Biochemist: This site mixes polar side chains, which cost energy to pull out of water, with small hydrophobic patches that need a close fit. How does a nanobody satisfy both? The target is a DNA-binding transcriptional regulator from Synergistota, possibly just one domain of it.

Target sequence: MMDGEKRRYNILENLKQTSIPLSGSLLADAYGVSRQVIVQDIALLRAQKHDILSTNSGYILKIPSRPQRLFYVVHDDESILDELFTIVDLGGHIIDVQIQHPAYGNFAAMLNVRSRKDAEKLMESISSGRSRPLKNLTQNRHCHLVEAETEEDLNIIESELRRKGYLCD

Starting nanobody: QVQLQESGGGLVQAGGSLRLSCAVSGISLSGILMYWYRQAPGKQRELVAIIGNGGGAQYADSAKGRFTISRDNTKNTVYLQMDNLKPEDTAVYYCNAFDGTARYWGQGTQVTVSS

In silico complex, binder last:
């Protein structure tokens, strides 16, 4: 059984996930409640200061955007941990790793590395043989989508990656 | 434990079709939204389609008219039928669910559309 507080939390989290408006009909169907209950839920979420906009197509949550940037990098296996530390120590969140392979096409994997601890867990998986670094398929060339609090943070991250010789843009 | 496992990707020529599957175990799909996302190299992850438990669906503009999301509750599986595929549809496709406590992602399935 899902009470109204849990339902509203789920609505909010789903609004964060989507780049398109979520219709009240979709939400009502998903949670097995009336359209009117969803209207009441949105009103309560607005009263809690969530900036939810109503559109002709549904509801959208307006959240402050966090800047993102793609970093095209190249380095060997010995430098993986230093690359990851460099980014997270400067406030970066490493969302993924991506490669373009001429024969096998394009590959991506979610990483979600936000801390040194996350980076060390990733390296442990690679060292134990449970995972292979995706970059090895493309001569150590790969791309990270990185998110940070400000564009200035991303500029600092870019400068430090360039100073260390990791960028290949 | 909760698992989402995508399948059905592959290499296809432009204009072709693929049907992706997302098998879900360890949770009930009742009361949650299921999503398909995709991520092309060097680009941000983007929403493709959403489906509710009763089968109501919404689509991103890039998918409207070409993709159909559906579900089979007896198999606890969500599908993405992709028709008239274009090279720009080349991406890793992920299914996603949020059960009210945690958000789950599959490992993804590669779709490559050659010209």
């Amino acid at each position: 059984m899902m009470d109204g507080e849990k339902r509203r939390y789920n609505i909010l989290e789903n609004l964060k996930q989507t780049s398109i408006p979520l219709s009240g009909s979709l939400l009502a169907d998903a949670y097995g409640v009336s359209r009117q209950v969803i209207v009441q839920d949105i009103a309560l979420l607005r009263a809690q200061k969530h900036d939810i906009l109503s559109t002709n197509s549904g509801y959208i949550l307006k959240i402050p955007s966090r800047p993102q940037r793609l970093f095209y990098v190249v380095h060997d296996d010995e430098s993986i941990l230093d690359e990851l530390f460099t980014i997270v120590d400067l406030g970066g969140h490493i969302i993924d790793v991506q490669i373009q392979h001429p024969a096998y096409g394009n590959f991506a994997a979610m990483l979600n590395v936000r801390s040194r601890k996350d980076a060390e867990k990733l390296m442990e998986s690679i060292s134990s043989g449970r995972s292979r670094p995706l970059k090895n398929l493309t001569q150590n060339r790969h791309c990270h989508l990185v998110e940070a609090e400000t564009e200035e943070d991303l500029n600092i991250i870019e400068s430090e990656l360039r100073r260390k010789g990791y960028l290949c843009d | 434990q909760v698992q989402l496992q995508e399948s059905g990707g592959g290499l296809v020529q432009a204009g072709g079709s693929l049907r992706l599957s997302c098998a879900v175990s360890g949770i009930s799909l009742s009361g949650i939204l299921m999503y398909w996302y995709r991520q092309a190299p060097g680009k941000q992850r983007e929403l493709v389609a959403i489906i509710g438990n009763g089968g109501g669906a919404q689509y991103a503009d890039s998918a409207k008219g070409r993709f159909t999301i559906s579900r089979d509750n007896t198999k606890n599986t969500v599908y993405l039928q992709m028709d008239n595929l274009k090279p720009e549809d080349t991406a890793v496709y992920y299914c996603n669910a949020f059960d009210g406590t945690a958000r789950y992602w599959g490992q993804g399935t590669q779709v490559t559309v050659s010209s």

Structural biologist: The structures and the effects of mutations all come from computation, not from experiment. Numbering is sequential along each chain, with no antibody scheme.

In the starting model, the binder's CDR1 and CDR3 meet the target's helical residues from Y9 to Q17, while CDR2 lies near I20, S23, L26 and D29. The binder's framework also reaches the target's Q17 and several strands. Each variant is compared with the parent, the best design up to that point.

Biochemist: What does G52→A + G56→S do?

Structural biologist: It gives a predicted gain and becomes the parent. Both CDR2 glycines only graze the target. The new A52 rests against the target's D29 and A30, and S56 hydrogen bonds to D29 through both backbone and side chain, although the binder's R103 loses its bond to the backbone of target E13. A methyl probably fills a small gap while a hydroxyl suits the carboxylate, but their contributions cannot be separated.

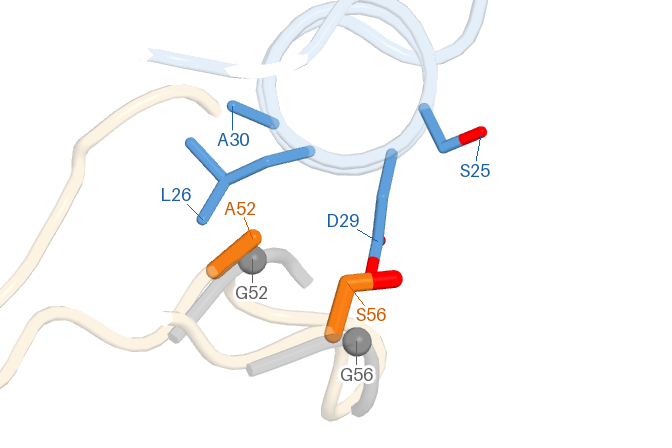
G52→A + G56→S near the target's L26, D29 and A30, with old side chains gray, new ones orange and target residues blue. Only one of the repeated predictions is pictured each time, with dashes for its possible hydrogen bonds; the description keeps to bonds found in a majority of the models.

Biochemist: What about R103→S, in CDR3?

Structural biologist: Predicted affinity increases, so this is carried forward. The arginine lies against the target's Q17, which serine hardly reaches. Meanwhile the binder's N96 gains a hydrogen bond to Q17 and its F98 settles against N14 and Q17, though I50 leaves target L26. Removing a long side chain may let its neighbors approach the helix more closely.

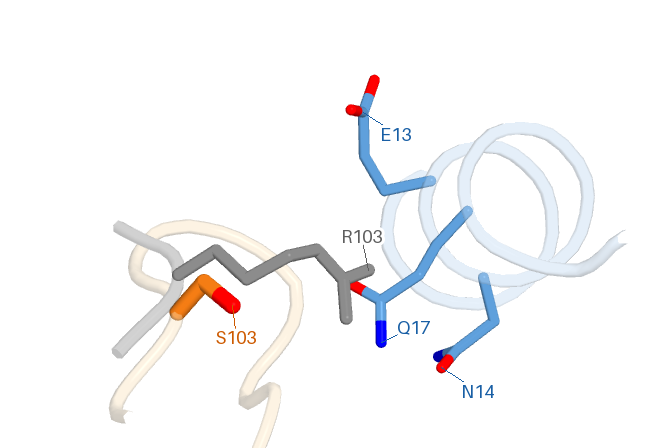
R103→S beside the target's E13, N14 and Q17.

Biochemist: And I50→T + N96→R?

Structural biologist: That variant scores below the parent, which stays. In CDR2, I50 touches the target's I20, whereas threonine touches L26 instead. In CDR3, arginine keeps the hydrogen bond that N96 makes to target Q17, but the binder's Y35 loses its packing there and Q58 loses its packing with L26. Either weaker hydrophobic cover or crowding around Q17 could be responsible.

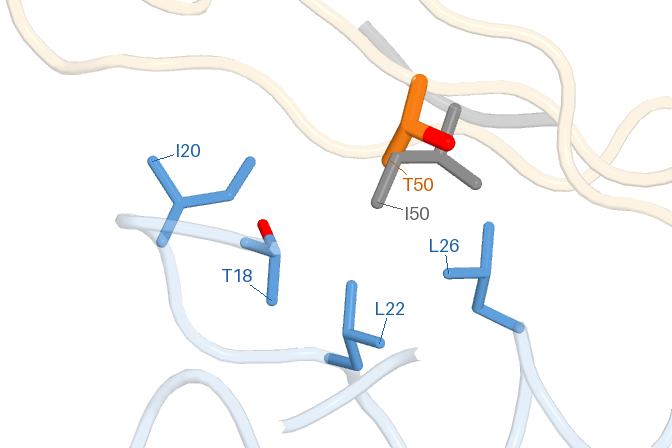
I50→T with the target's T18, I20, L22 and L26.

Biochemist: How does S30→R fare in CDR1?

Structural biologist: It scores level with the parent and is not kept. The serine just brushes the target's A30, and arginine finds no lasting partner, so the added charge probably stays in solvent.

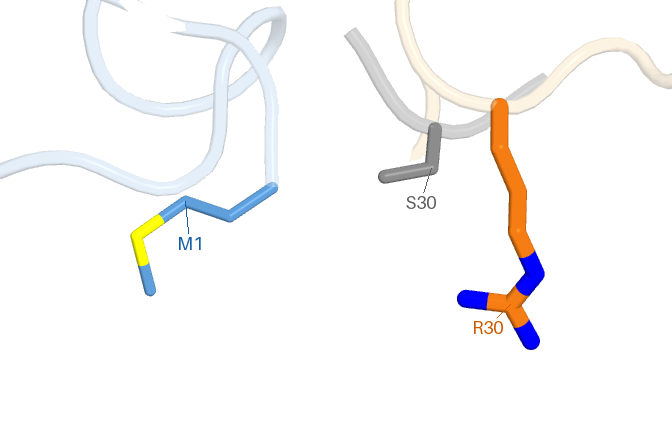
S30→R with the target's M1.

Biochemist: What happens with N53→T?

Structural biologist: Predicted affinity is essentially unchanged, and the parent stands. This CDR2 asparagine skims the target's D29, and threonine skims D29 and A30. A backbone hydrogen bond between binder G31 and target A30 disappears at no evident net cost. Neither side chain seems to contribute much.

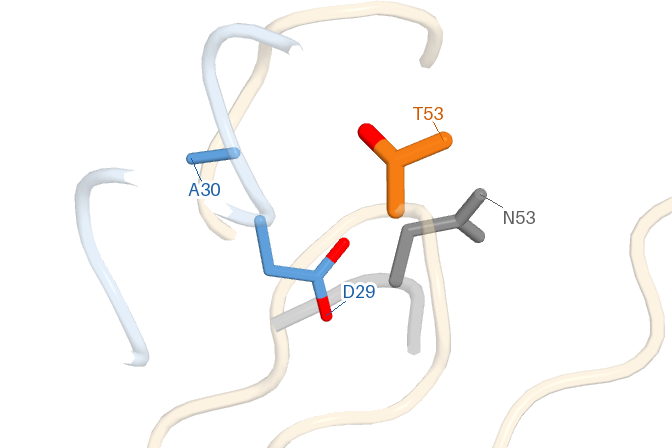
N53→T near the target's D29 and A30.

Biochemist: What about Y35→E + D99→Q?

Structural biologist: The pair is predicted to weaken binding greatly and is dropped. Y35 in CDR1 hydrogen bonds to the target's N14 and lays its ring against Q17, while glutamate keeps only a hydrogen bond, now to Q17. In CDR3, the backbone bond from D99 to target N10 vanishes with glutamine. Exchanging an aromatic ring for a charge near the acidic E13 of the target is plausibly costly, but the loop change may share the blame.

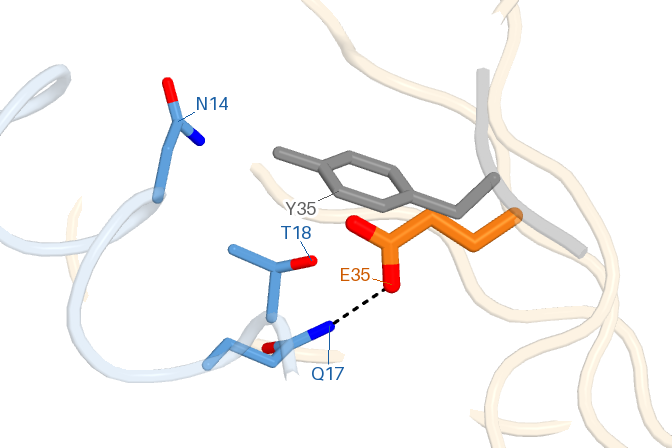
Y35→E with the target's N14, Q17 and T18.

Biochemist: And N53→G + F98→L?

Structural biologist: This scores above the parent and replaces it. Glycine, like asparagine, only skirts the target's D29. In CDR3, leucine keeps the phenylalanine's contacts with target E13 and Q17 but gives up N14. Nearby, the binder's G100 gains a backbone hydrogen bond to N10 and T101 meets Y9, while framework Y94 closes against A108. The smaller leucine may let CDR3 seat better, though glycine could also help by relaxing CDR2.

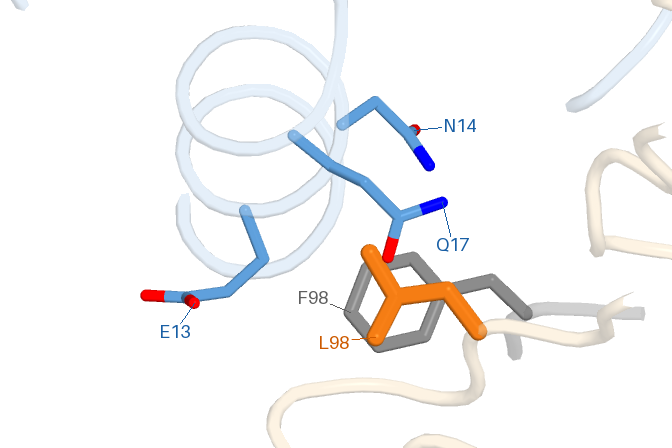
F98→L beside the target's E13, N14 and Q17.

Biochemist: What does A52→L + Y59→F give?

Structural biologist: A large predicted loss, so the parent is retained. In the parent's CDR2, A52 fits against the target's D29 and A30, and Y59 has only a faint contact with I20. The variant cannot be placed reliably on the target, so its contacts are unknown. Leucine may be too bulky, but the missing tyrosine hydroxyl could matter too.

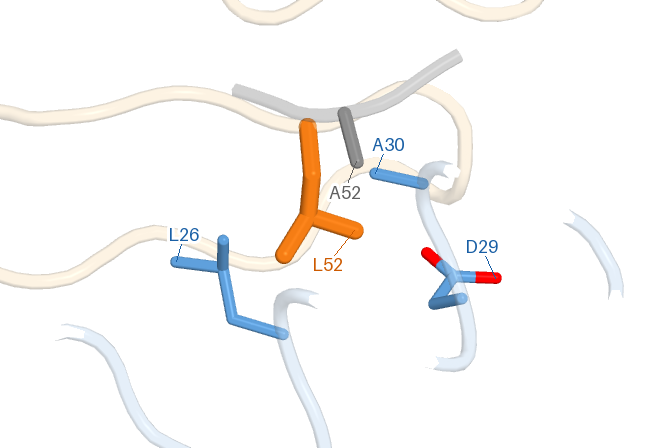
A52→L with the target's L26, D29 and A30.

Biochemist: How about A52→M + T101→L?

Structural biologist: Predicted affinity decreases sharply, and neither mutation is kept. Again there is no trustworthy binding arrangement. The parent's T101 touches the target's Y9 and E13, and leucine might disturb that. Still, a second failure with a larger residue at binder position 52 suggests little room beside target D29 and A30, even for a flexible chain.

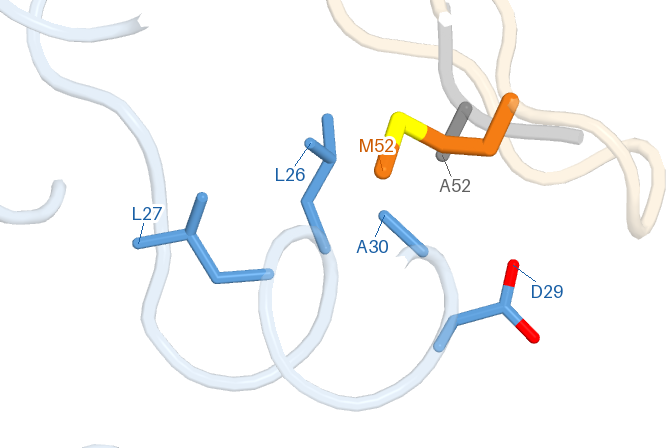
A52→M with the target's L26, L27, D29 and A30.

Biochemist: What comes of Q58→E + T101→S?

Structural biologist: There is no clear predicted gain or loss, so the parent remains. Q58 in CDR2 hydrogen bonds to the target's S23 side chain and to the backbone of P21 and S23, and touches L22 and L26. Glutamate, which lacks the amide's donor, keeps only the S23 side-chain bond and the L26 contact. Serine at 101 gives up target E13 but hydrogen bonds to Y9. The changes may offset each other, or both may be mild.

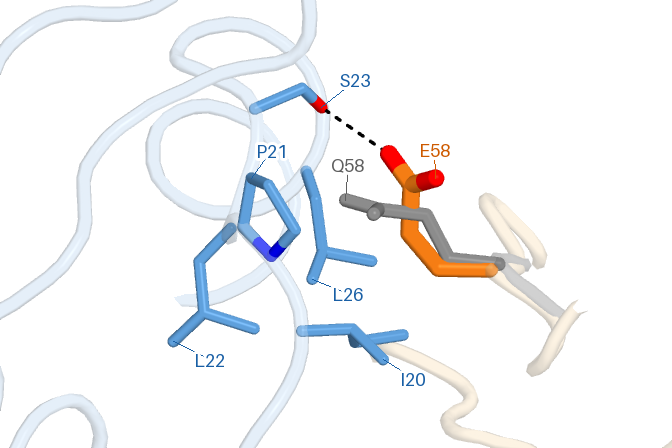
Q58→E with the target's I20, P21, L22, S23 and L26.

Biochemist: And Q58→Y + G100→K?

Structural biologist: These are predicted to weaken binding and are set aside. Tyrosine abandons the glutamine's hydrogen bonds and lies against the target's I20, which binder I50 no longer contacts. Lysine reaches target K6, bringing like charges together, and the glycine's backbone bond to N10 is gone. Either exchange of polar bonds for simple contact could explain the decline.

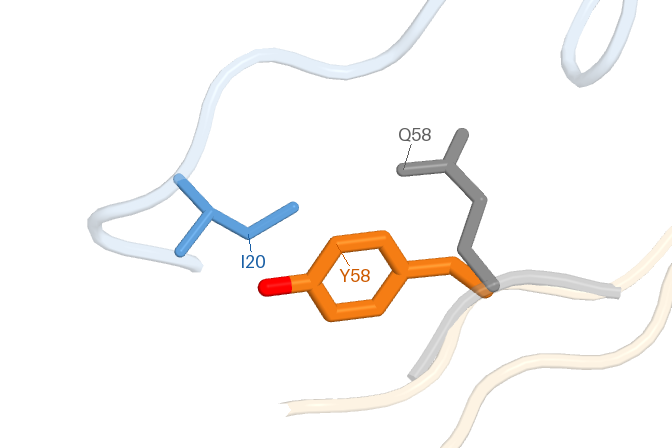
Q58→Y near the target's I20, with the old binder laid onto the new pose.

Biochemist: What about S30→N?

Structural biologist: It scores about the same as the parent, which is kept. Neither side chain holds a contact with the target. A few contacts shift elsewhere, with no obvious link to the mutation. As with arginine, this CDR1 position seems to lie outside the working interface.

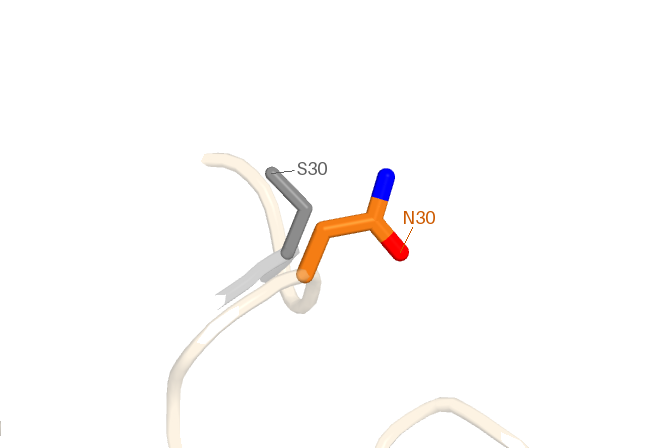
S30→N, with no target residue close enough to be drawn.

Biochemist: How does G54→V + T101→S compare?

Structural biologist: Predicted affinity holds steady, and the parent is unchanged. Valine replaces the CDR2 glycine's backbone hydrogen bond to the target's D29 with a packing contact. Serine again hydrogen bonds to target Y9 and leaves E13. The binder's framework also loses bonds to target Q68 and Q98, and the contacts do not explain why all this costs so little.

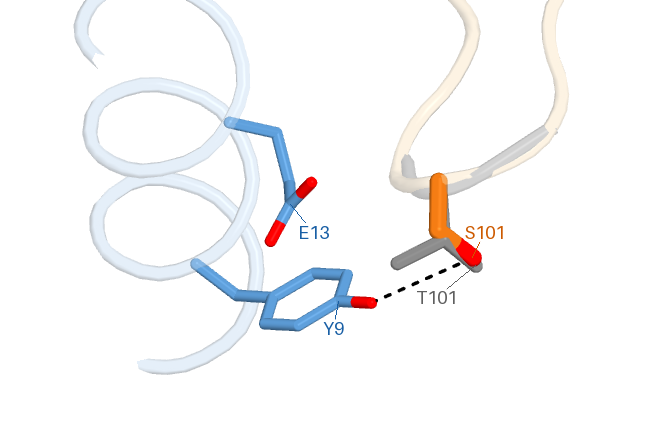
T101→S with the target's Y9 and E13.

Biochemist: What happens with A52→V + G100→L?

Structural biologist: It scores far below the parent and is discarded. Valine adds the target's L26 to the alanine's contacts, but binder L33 loses L26, I50 loses I20, and G54 loses its bond to D29. Leucine at 100 only glances off target K6, Y9 and N10, without the glycine's backbone bond. Valine may wedge CDR2 away from the helix, consistent with the other enlargements there, although none is tested alone.

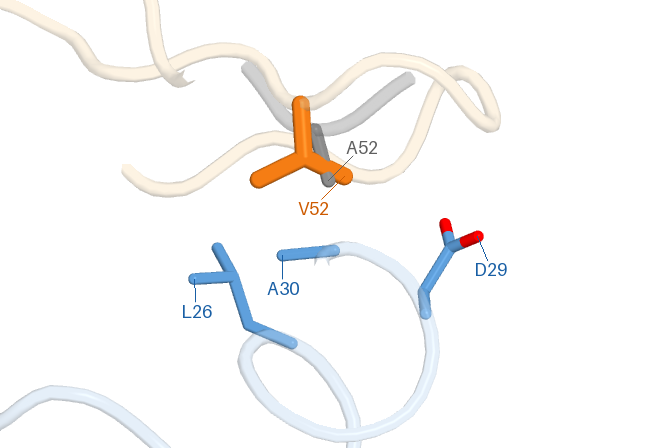
A52→V with the target's L26, D29 and A30.

Biochemist: And S28→T, in CDR1?

Structural biologist: It is predicted to leave binding much as it is, and is not adopted. Neither serine nor threonine engages the target. The bond from binder G100 to target N10 drops out here too, which suggests that this bond alone is not decisive.

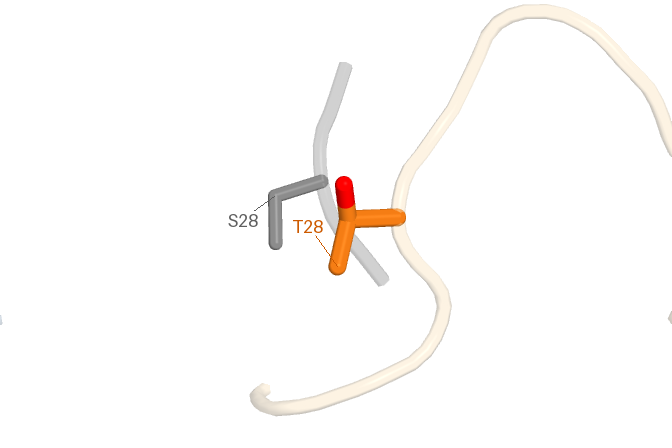
S28→T, with no target residue near enough to be drawn.

Biochemist: What does L33→Y + Y59→F do?

Structural biologist: The predicted loss is large, and the parent stays. L33 in CDR1 nestles among the target's N14, L26 and A30, whereas the variant has no dependable modelled position. A tyrosine ring may overfill that space. However, Y59→F appears in both this variant and the one with A52→L, so it cannot be assumed harmless despite that residue's slight contact with target I20.

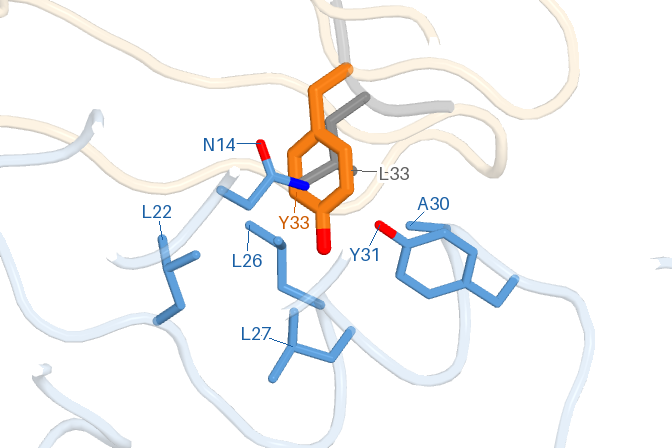
L33→Y with the target's N14, L22, L26, L27, A30 and Y31.

Biochemist: What about N96→D + L98→G?

Structural biologist: Predicted affinity decreases steeply, so these are not carried forward. Aspartate loses the asparagine's hydrogen bond to the target's Q17. Glycine gains a backbone bond to N14 but removes the leucine's cover over E13 and Q17. The binder's Y35 and Y37 also lose contacts with Q17, so the pair seems to unravel the cluster around that glutamine.

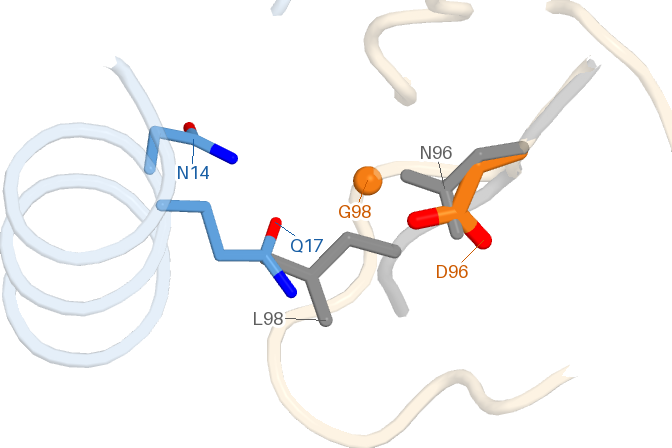
N96→D + L98→G near the target's N14 and Q17, with the old binder laid onto the new pose.

Biochemist: Which design is best overall?

Structural biologist: The one carrying G52→A + N53→G + G56→S + F98→L + R103→S. It scores far above the start, and its interface is predicted with confidence.

Final nanobody: QVQLQESGGGLVQAGGSLRLSCAVSGISLSGILMYWYRQAPGKQRELVAIIAGGGSAQYADSAKGRFTISRDNTKNTVYLQMDNLKPEDTAVYYCNALDGTASYWGQGTQVTVSS

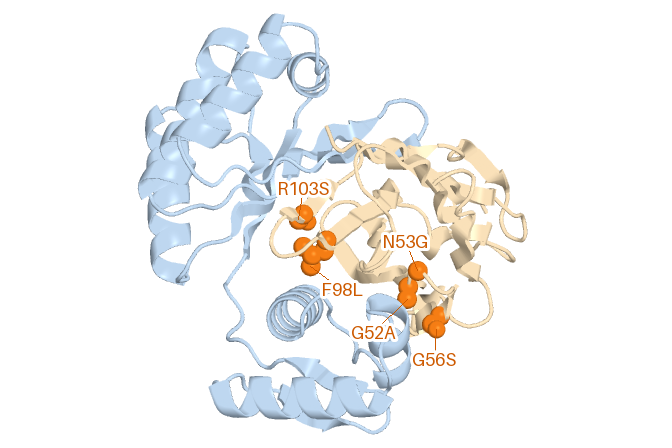
The whole final complex, with the target pale blue, the binder pale orange and side chains that differ from the start as orange spheres.

Biochemist: So what does this target want from a binder?

Structural biologist: The predictions favor surrounding the target's Q17 with the binder's tyrosines at 35 and 37, a neutral amide at 96 and leucine at 98, with a small residue at 103. At the target's D29 and A30, they favor alanine at 52 and a small hydrogen bond donor at 56. Binder L33 and I50 cover the hydrophobic L26 and I20, Q58 supplies polar bonds around S23, and G100 and a small hydroxyl residue at 101 meet N10 and Y9. Framework residues such as Q39, Q44 and Y94 bond to the target's strands, though no variant tests them.

Binder positions 28 and 30 appear to offer little. The predictions disfavor anything larger than alanine at 52, bulk at 33 or 100, a charge at 35 or 96, and stripping the side chain from 98. Those warnings all come from paired mutations, so they are less certain than the predicted benefit of shortening R103.